Biochemist: The target is flavodoxin: MTKSLVIYFSMTNNTKKVAEMIAQELGADTYRIQAKQPYTSEDLNWHNNNSRANREQEDNNSRPEFAGQLPDLTKYDRILIGHPTWWGIPPRIINTVIEKLDLGEKEVATFSTSGGSTYDQAQKVMNELIGSDVKPGRVLSSKKDVENWLRDIDFK
The starting nanobody, numbered sequentially like the target, is: QVQLVESGGGLVQAGGSLRLSCAASRSDVRIAGMGWYRQAPGKQRELVADIFEGDIINYADSVKGRFTIARDNAKNTAYLQMNSLKPEDTAVYYCNAGIAGRPGKQLWGQGTQVTVSS

Here is the predicted structure of the unmutated complex.
């Protein structure tokens, strides 16, 4: 039986909802990434050039810290990584987490939630972080989106 | 090179509704966030509502429950549905947007007048 884990970051619970839909479809476990320093409303103020989120997304080398310990991946065959879209790419905390995960030979797929972006820019970031074997990612919002995507990448 | 085109303003009686639209002039430029500010005569410009990447939505306290921001990705357009309008909602409404891949770069529309009569 294929064991799957959905690792995700979510600020407004939109990504959490999609991660839970995926977990239901696959019988997967979930793990929510928590920022060590929680983001405040002002940190997320996209109108302010100097807001924390804007500064992090501008800097390719930014690695915001996460709280706690990452899960042991040894029992999983598949890892799915979910995130909101910030300025067309993943929040930098996703970079921090991926660099500390031991993904090995596991099948990896990535997904996002977004109101306006396609996954193209995020896919480039994920390919650089994970490698060429990552499954094609997708922006998801509905249970039907999830079902279609999992079928398209041969996860269901 | 990217311009924001606002529409949907006008004169309306108190209790009425209006729907403002803001469209980006180029479909090949991704808009990461869109929002609405307003400025009444003699007052400072204030945030009304914004939506960032469809994930983070903010409303001014004075409009919560009456106004709804939404986005149509196929048309690269944001909408502000304004219900239960009051005379104090009278202002010039400005669309504001941020371009994906350029954190902090902001665009502004020319403004559209909303006038709510008693």

Structural biologist: Every structure and binding effect here is a model's prediction, with no assay behind it.

Biochemist: Round one edits the binder: G to L at position 33, F to W at 52 and D to Q at 55. G33 grazes target W46, F52 packs against target W46, W86 and W87, and D55 hydrogen-bonds to target T12 and N14. Is this an improvement?

Structural biologist: No, it's predicted to be a big step backward, with no reliable pose. Three larger side chains may crowd the interface.

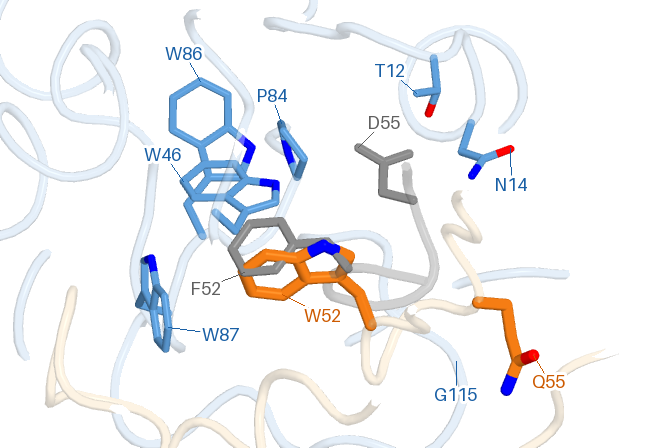
Edits at 52 and 55 near target T12, N14, W46 and W87, with old side chains gray, new ones orange and target residues blue. Dashes in these pictures mark polar contacts in a single prediction; the text goes by what most predictions agree on, which may be fewer bonds.

Biochemist: Do R to D at position 30, in CDR1, and R to H at 102, in CDR3, weaken binding? The arginines only brush target G116 and W87, respectively.

Structural biologist: No, predicted binding strengthens, and both edits enter the parent sequence. D30 packs against target S117 and T118 and hydrogen-bonds to T118, while H102 stays peripheral. The new contacts or reduced positive charge could be responsible.

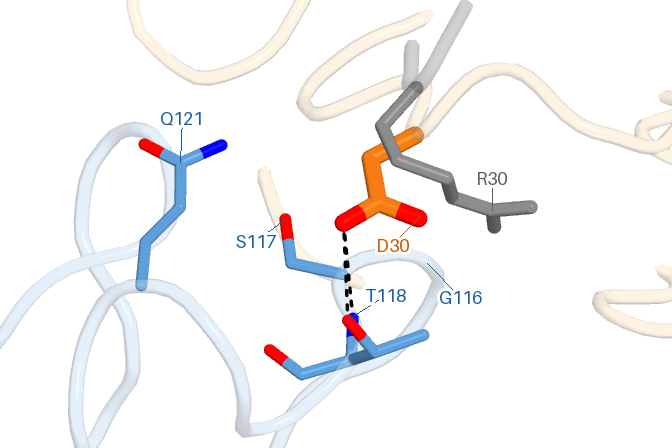
R to D at 30, with target G116, S117 and T118.

Biochemist: Would you expect G to L at position 101 to destabilise the complex? This glycine makes a backbone hydrogen bond with target W87.

Structural biologist: No, the complex is likely stabilised, so L101 is carried forward. It keeps that bond and packs against target Q121, probably burying surface that glycine cannot cover.

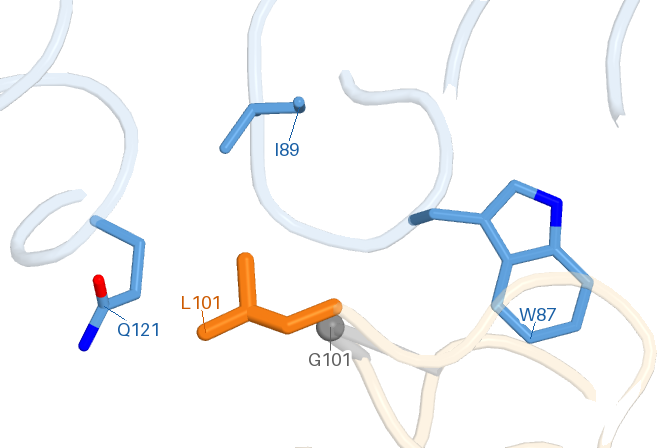
G to L at 101, with target W87 and Q121.

Biochemist: How's binding affected by D to Y at position 50 and F to Y at 52, both in CDR2? D50 hydrogen-bonds to target W46 and H47, and F52 lies against the target's tryptophans.

Structural biologist: Very negatively in the prediction, which finds no dependable pose. A bulky ring at 50 may not fit where a small carboxylate does.

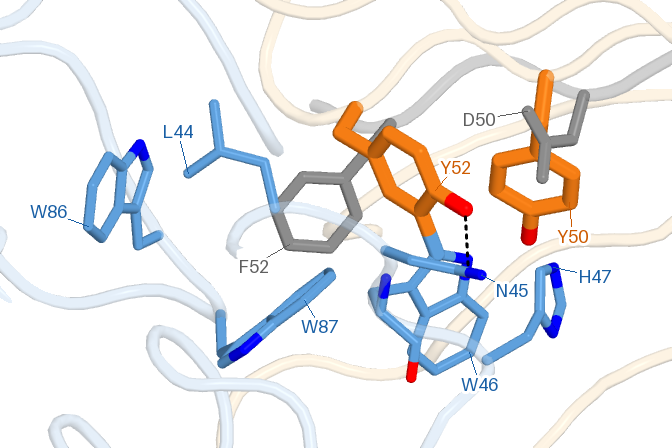
Tyrosine edits at 50 and 52, with target W46, H47 and W87.

Biochemist: Determine whether binding rises after E to D at position 53 and Q to Y at 106. E53 hydrogen-bonds to target W87, G88, S114, G115 and S117, and Q106 to target H47.

Structural biologist: No, predicted binding falls sharply. D53 loses the bonds to G88 and S114, perhaps through shorter reach, and Y106 leaves H47 for target W46 and W87. Either edit could be costly.

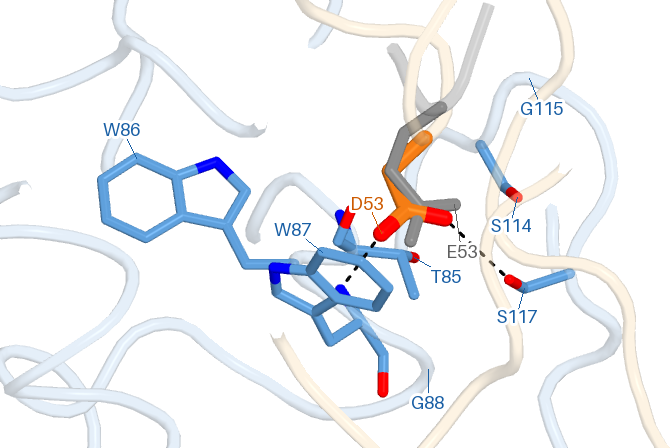
E to D at 53, with target W87, G88, S114 and S117.

Biochemist: Does E to D at position 53, with G to A at 98 and P to R at 103, improve on the parent sequence? G98 skims target W46 and W87; P103 rests against target N54, Q57, E58 and W87.

Structural biologist: No, it's a major predicted setback. D53 keeps most of its hydrogen bonds, A98 meets W87, and R103 forms a salt bridge with E58. But R103 leaves N54 and Q57, and losing proline may loosen CDR3.

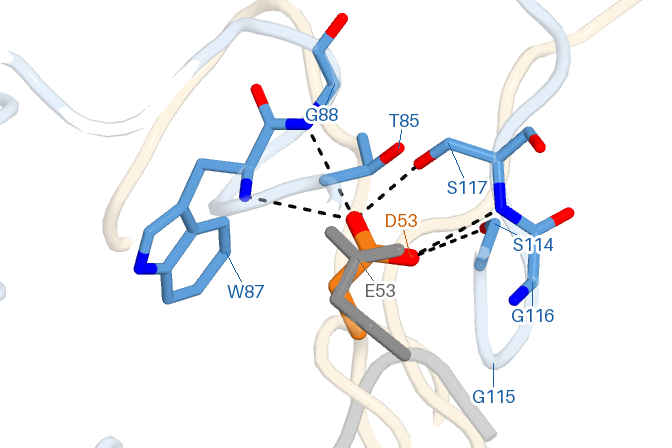
E to D at 53, with target G88, S114, G116 and S117.

Biochemist: Do M to K at position 34 and A to F at 100 weaken binding? M34 is at the fringe of target W46, and A100 of target W87, G88 and S117.

Structural biologist: Yes, severely by prediction, leaving no credible pose. Position 34 usually points into a nanobody's core, where lysine would be unwelcome, and phenylalanine may lack room.

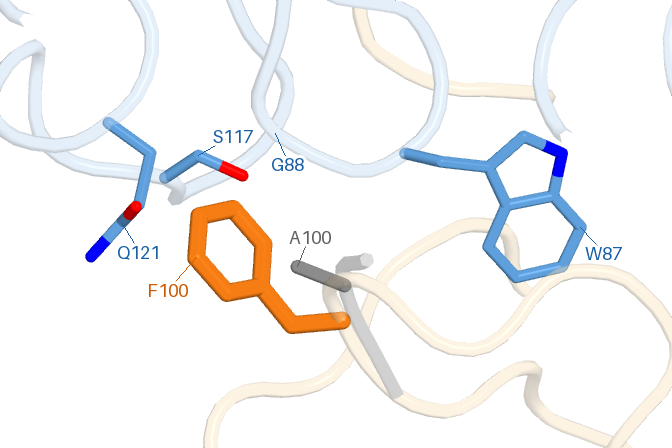
A to F at 100, with target W87, G88 and S117.

Biochemist: Would you expect E to D at position 53 with G to R at 104 to destabilise the complex? E53 has its polar network, while G104 lightly touches target W46, N49, N54 and W87.

Structural biologist: Yes, it is likely much less stable. R104 forms a salt bridge with target E58, but D53 loses its bonds to target W87, G88 and S117, and binder P103 leaves N54 and Q57. The bridge apparently cannot compensate.

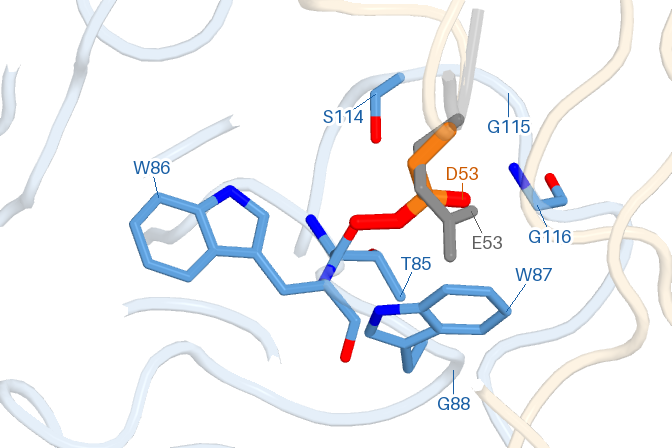
E to D at 53, with target W87, G88 and S114.

Biochemist: How's binding affected by A to N at position 97, which hardly contacts target W46?

Structural biologist: Very negatively, the model says. N97 adds no contact, and the pose shifts: binder A32 and F52 leave target W87, and binder D50 loses its bond to W46. Asparagine may disturb packing at the base of CDR3.

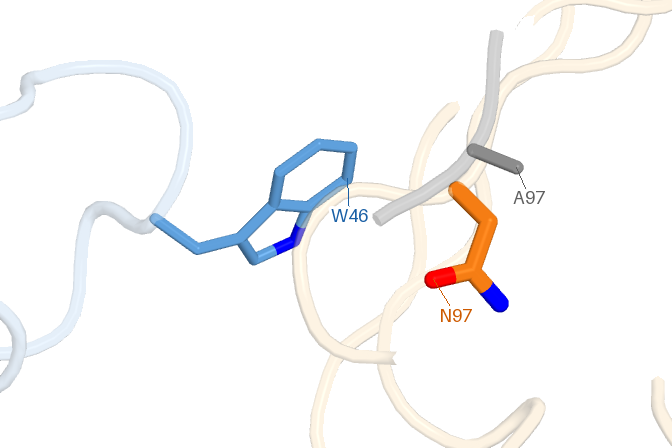
A to N at 97, with target W46.

Biochemist: Determine whether binding rises after D to G at position 50 and E to P at 53. The first acid bonds to target W46 and H47, the second to the target loops around W87 and G115.

Structural biologist: No, computed binding drops steeply. G50 makes no lasting contact, and P53 moves onto W46 and W87. Neither side chain can hydrogen-bond, which probably unseats CDR2.

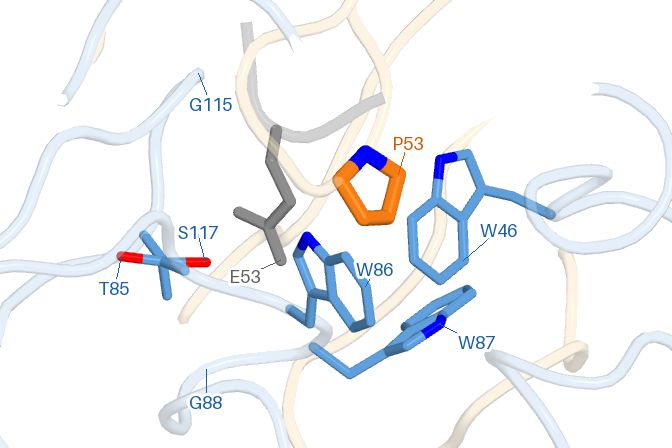
E to P at 53, with target W46, W87 and G115.

Biochemist: Are D to L at position 30, D to E at 55 and G to L at 98 an improvement? D30 bonds to target T118, D55 to target T12 and N14, and G98 grazes target W46 and W87.

Structural biologist: No, they're predicted to be far worse. L30 is almost free, E55 bonds to target T12 and T113, and L98 presses on target H47 and W87. Binder D50 loses its bond to W46, possibly through crowding.

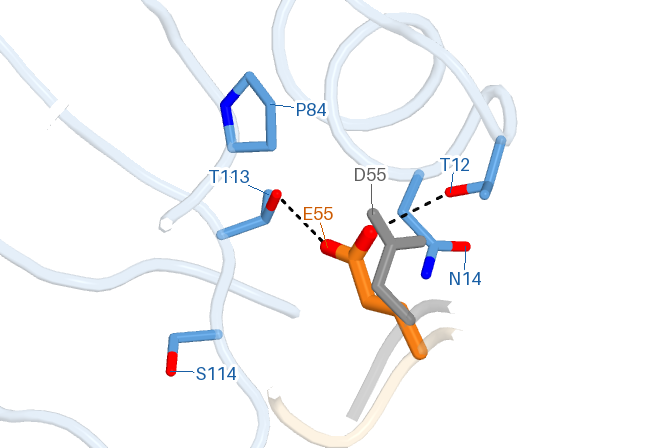
D to E at 55, with target T12, N14 and T113.

Biochemist: Does D to S at position 30 weaken binding? The aspartate packs against target S117 and bonds to T118.

Structural biologist: No, predicted binding looks unaffected, and D30 stays. Serine makes no stable contact, so aspartate's contacts seem dispensable. Round two's gain may owe more to removing arginines.

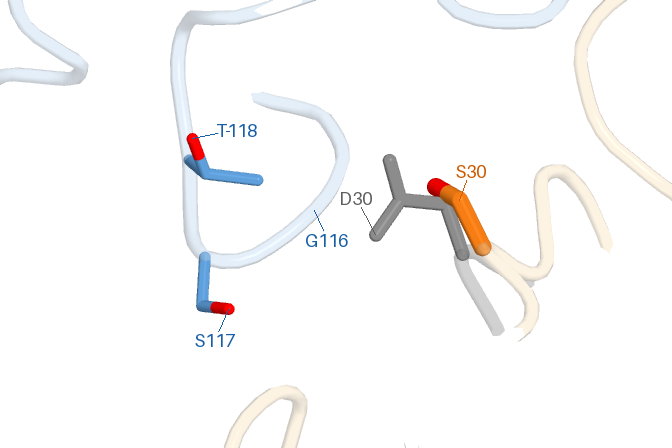
D to S at 30, with target S117 and T118.

Biochemist: Would you expect I to F at position 56, N to I at 96 and G to L at 104 to destabilise the complex? I56 packs against target L44, N96 bonds to target H47, and G104 hovers near target N49.

Structural biologist: No, it is likely stabilised, and all three join the parent sequence. F56 covers target M11, T12 and L44, and I96 packs against H47. L104 contacts N49 and target E58, with a backbone bond to N49. Broader nonpolar packing plausibly helps, though no edit is isolated.

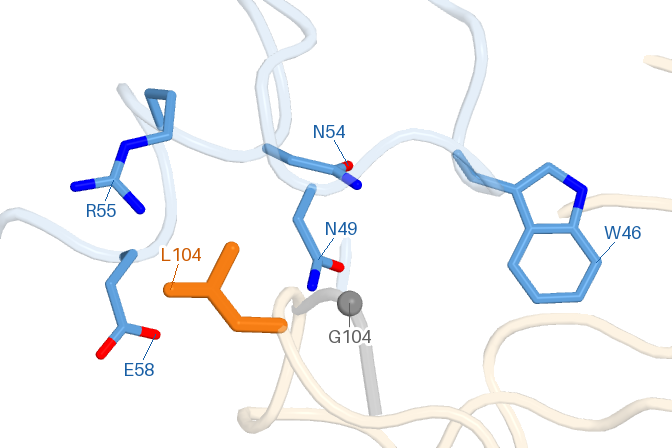
G to L at 104, with target N49, N54 and E58.

Biochemist: How's binding affected by D to N at position 30, I to F at 96 and G to D at 98? D30 bonds to target T118, I96 touches target H47, and G98 skims target W87.

Structural biologist: Predicted binding suffers greatly. N30 and F96 keep those partners, but D98 sits against W87 and binder D50 loses target W46. Bulk or buried charge beside the tryptophans may be responsible.

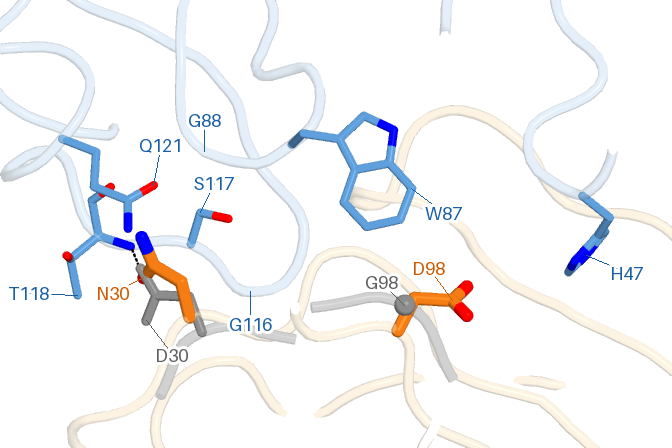
Edits at 30 and 98, with target W87, T118 and Q121.

Biochemist: Determine whether binding rises after F to L at position 52, F to P at 56 and I to R at 96. These pack against the target's W46 and W87, its M11, T12 and L44, and its H47, respectively.

Structural biologist: No, it plunges in the prediction, and no convincing pose emerges. Removing aromatic surface while adding charge probably undermines the packing.

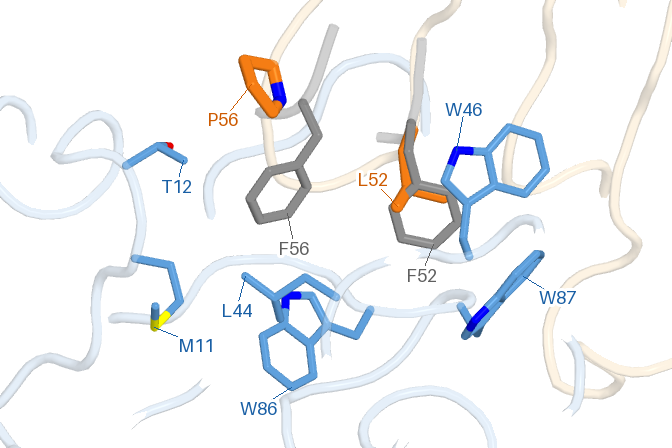
Edits at 52 and 56, with target M11, L44, W46 and W87.

Biochemist: Is F to Y at position 52 alone an improvement? The ring packs against target W46 and W87.

Structural biologist: No, it's a predicted step backward. Tyrosine keeps the packing and adds hydrogen bonds to W87, so contacts don't explain the loss. Burying a hydroxyl may cost more than those bonds return.

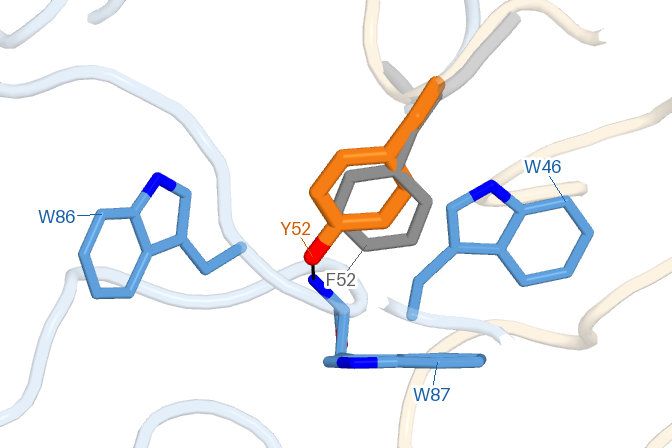
F to Y at 52, with target W46, W86 and W87.

Biochemist: Do A to I at position 32, D to S at 55 and Q to L at 106 weaken binding? A32 touches target W87, D55 bonds to target T12 and N14, and Q106 to the backbone of target H47.

Structural biologist: Yes, predicted binding is far weaker. I32 and L106 both reach target W46, but S55 scarcely meets its partners, and binder E53 loses its bonds to target W87 and G88. The added packing seems not to repay the lost polar contacts.

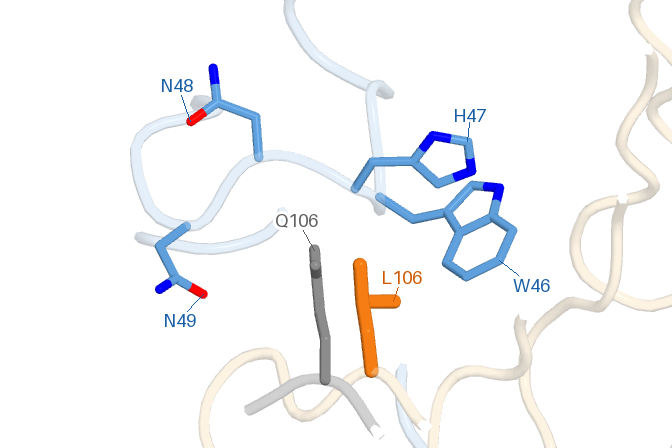
Q to L at 106, with target W46 and H47.

Biochemist: Which design comes out best, and what does this target want?

Structural biologist: Round thirteen's design, carrying D30, F56, I96, L101, H102 and L104, is predicted to bind far better than the start, with a confidently modelled interface: QVQLVESGGGLVQAGGSLRLSCAASRSDVDIAGMGWYRQAPGKQRELVADIFEGDFINYADSVKGRFTIARDNAKNTAYLQMNSLKPEDTAVYYCIAGIALHPLKQLWGQGTQVTVSS

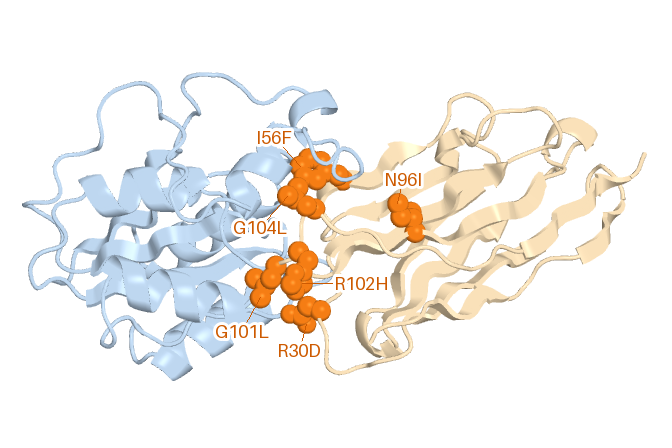
The final complex, with the target pale blue, the binder pale orange and changed side chains as orange spheres.

Structural biologist: The predictions favor phenylalanine at binder position 52 against target W46 and W87, surrounded by precisely placed polar groups. Binder D50 bonds to target W46 and H47, E53 to the target loops around G88 and S114, D55 to target T12 and N14, and Q106 to target H47. These polar residues change only alongside other edits, so their individual worth is uncertain.

Around that centre, the predictions favor nonpolar packing from binder F56, I96, L101, P103 and L104, with L101 the only gain shown alone. Position 30 tolerates serine or aspartate. Avoid tyrosine at 52 and asparagine at 97. More tentatively, avoid shortening E53, enlarging G98, or relying on arginine to pair with target E58.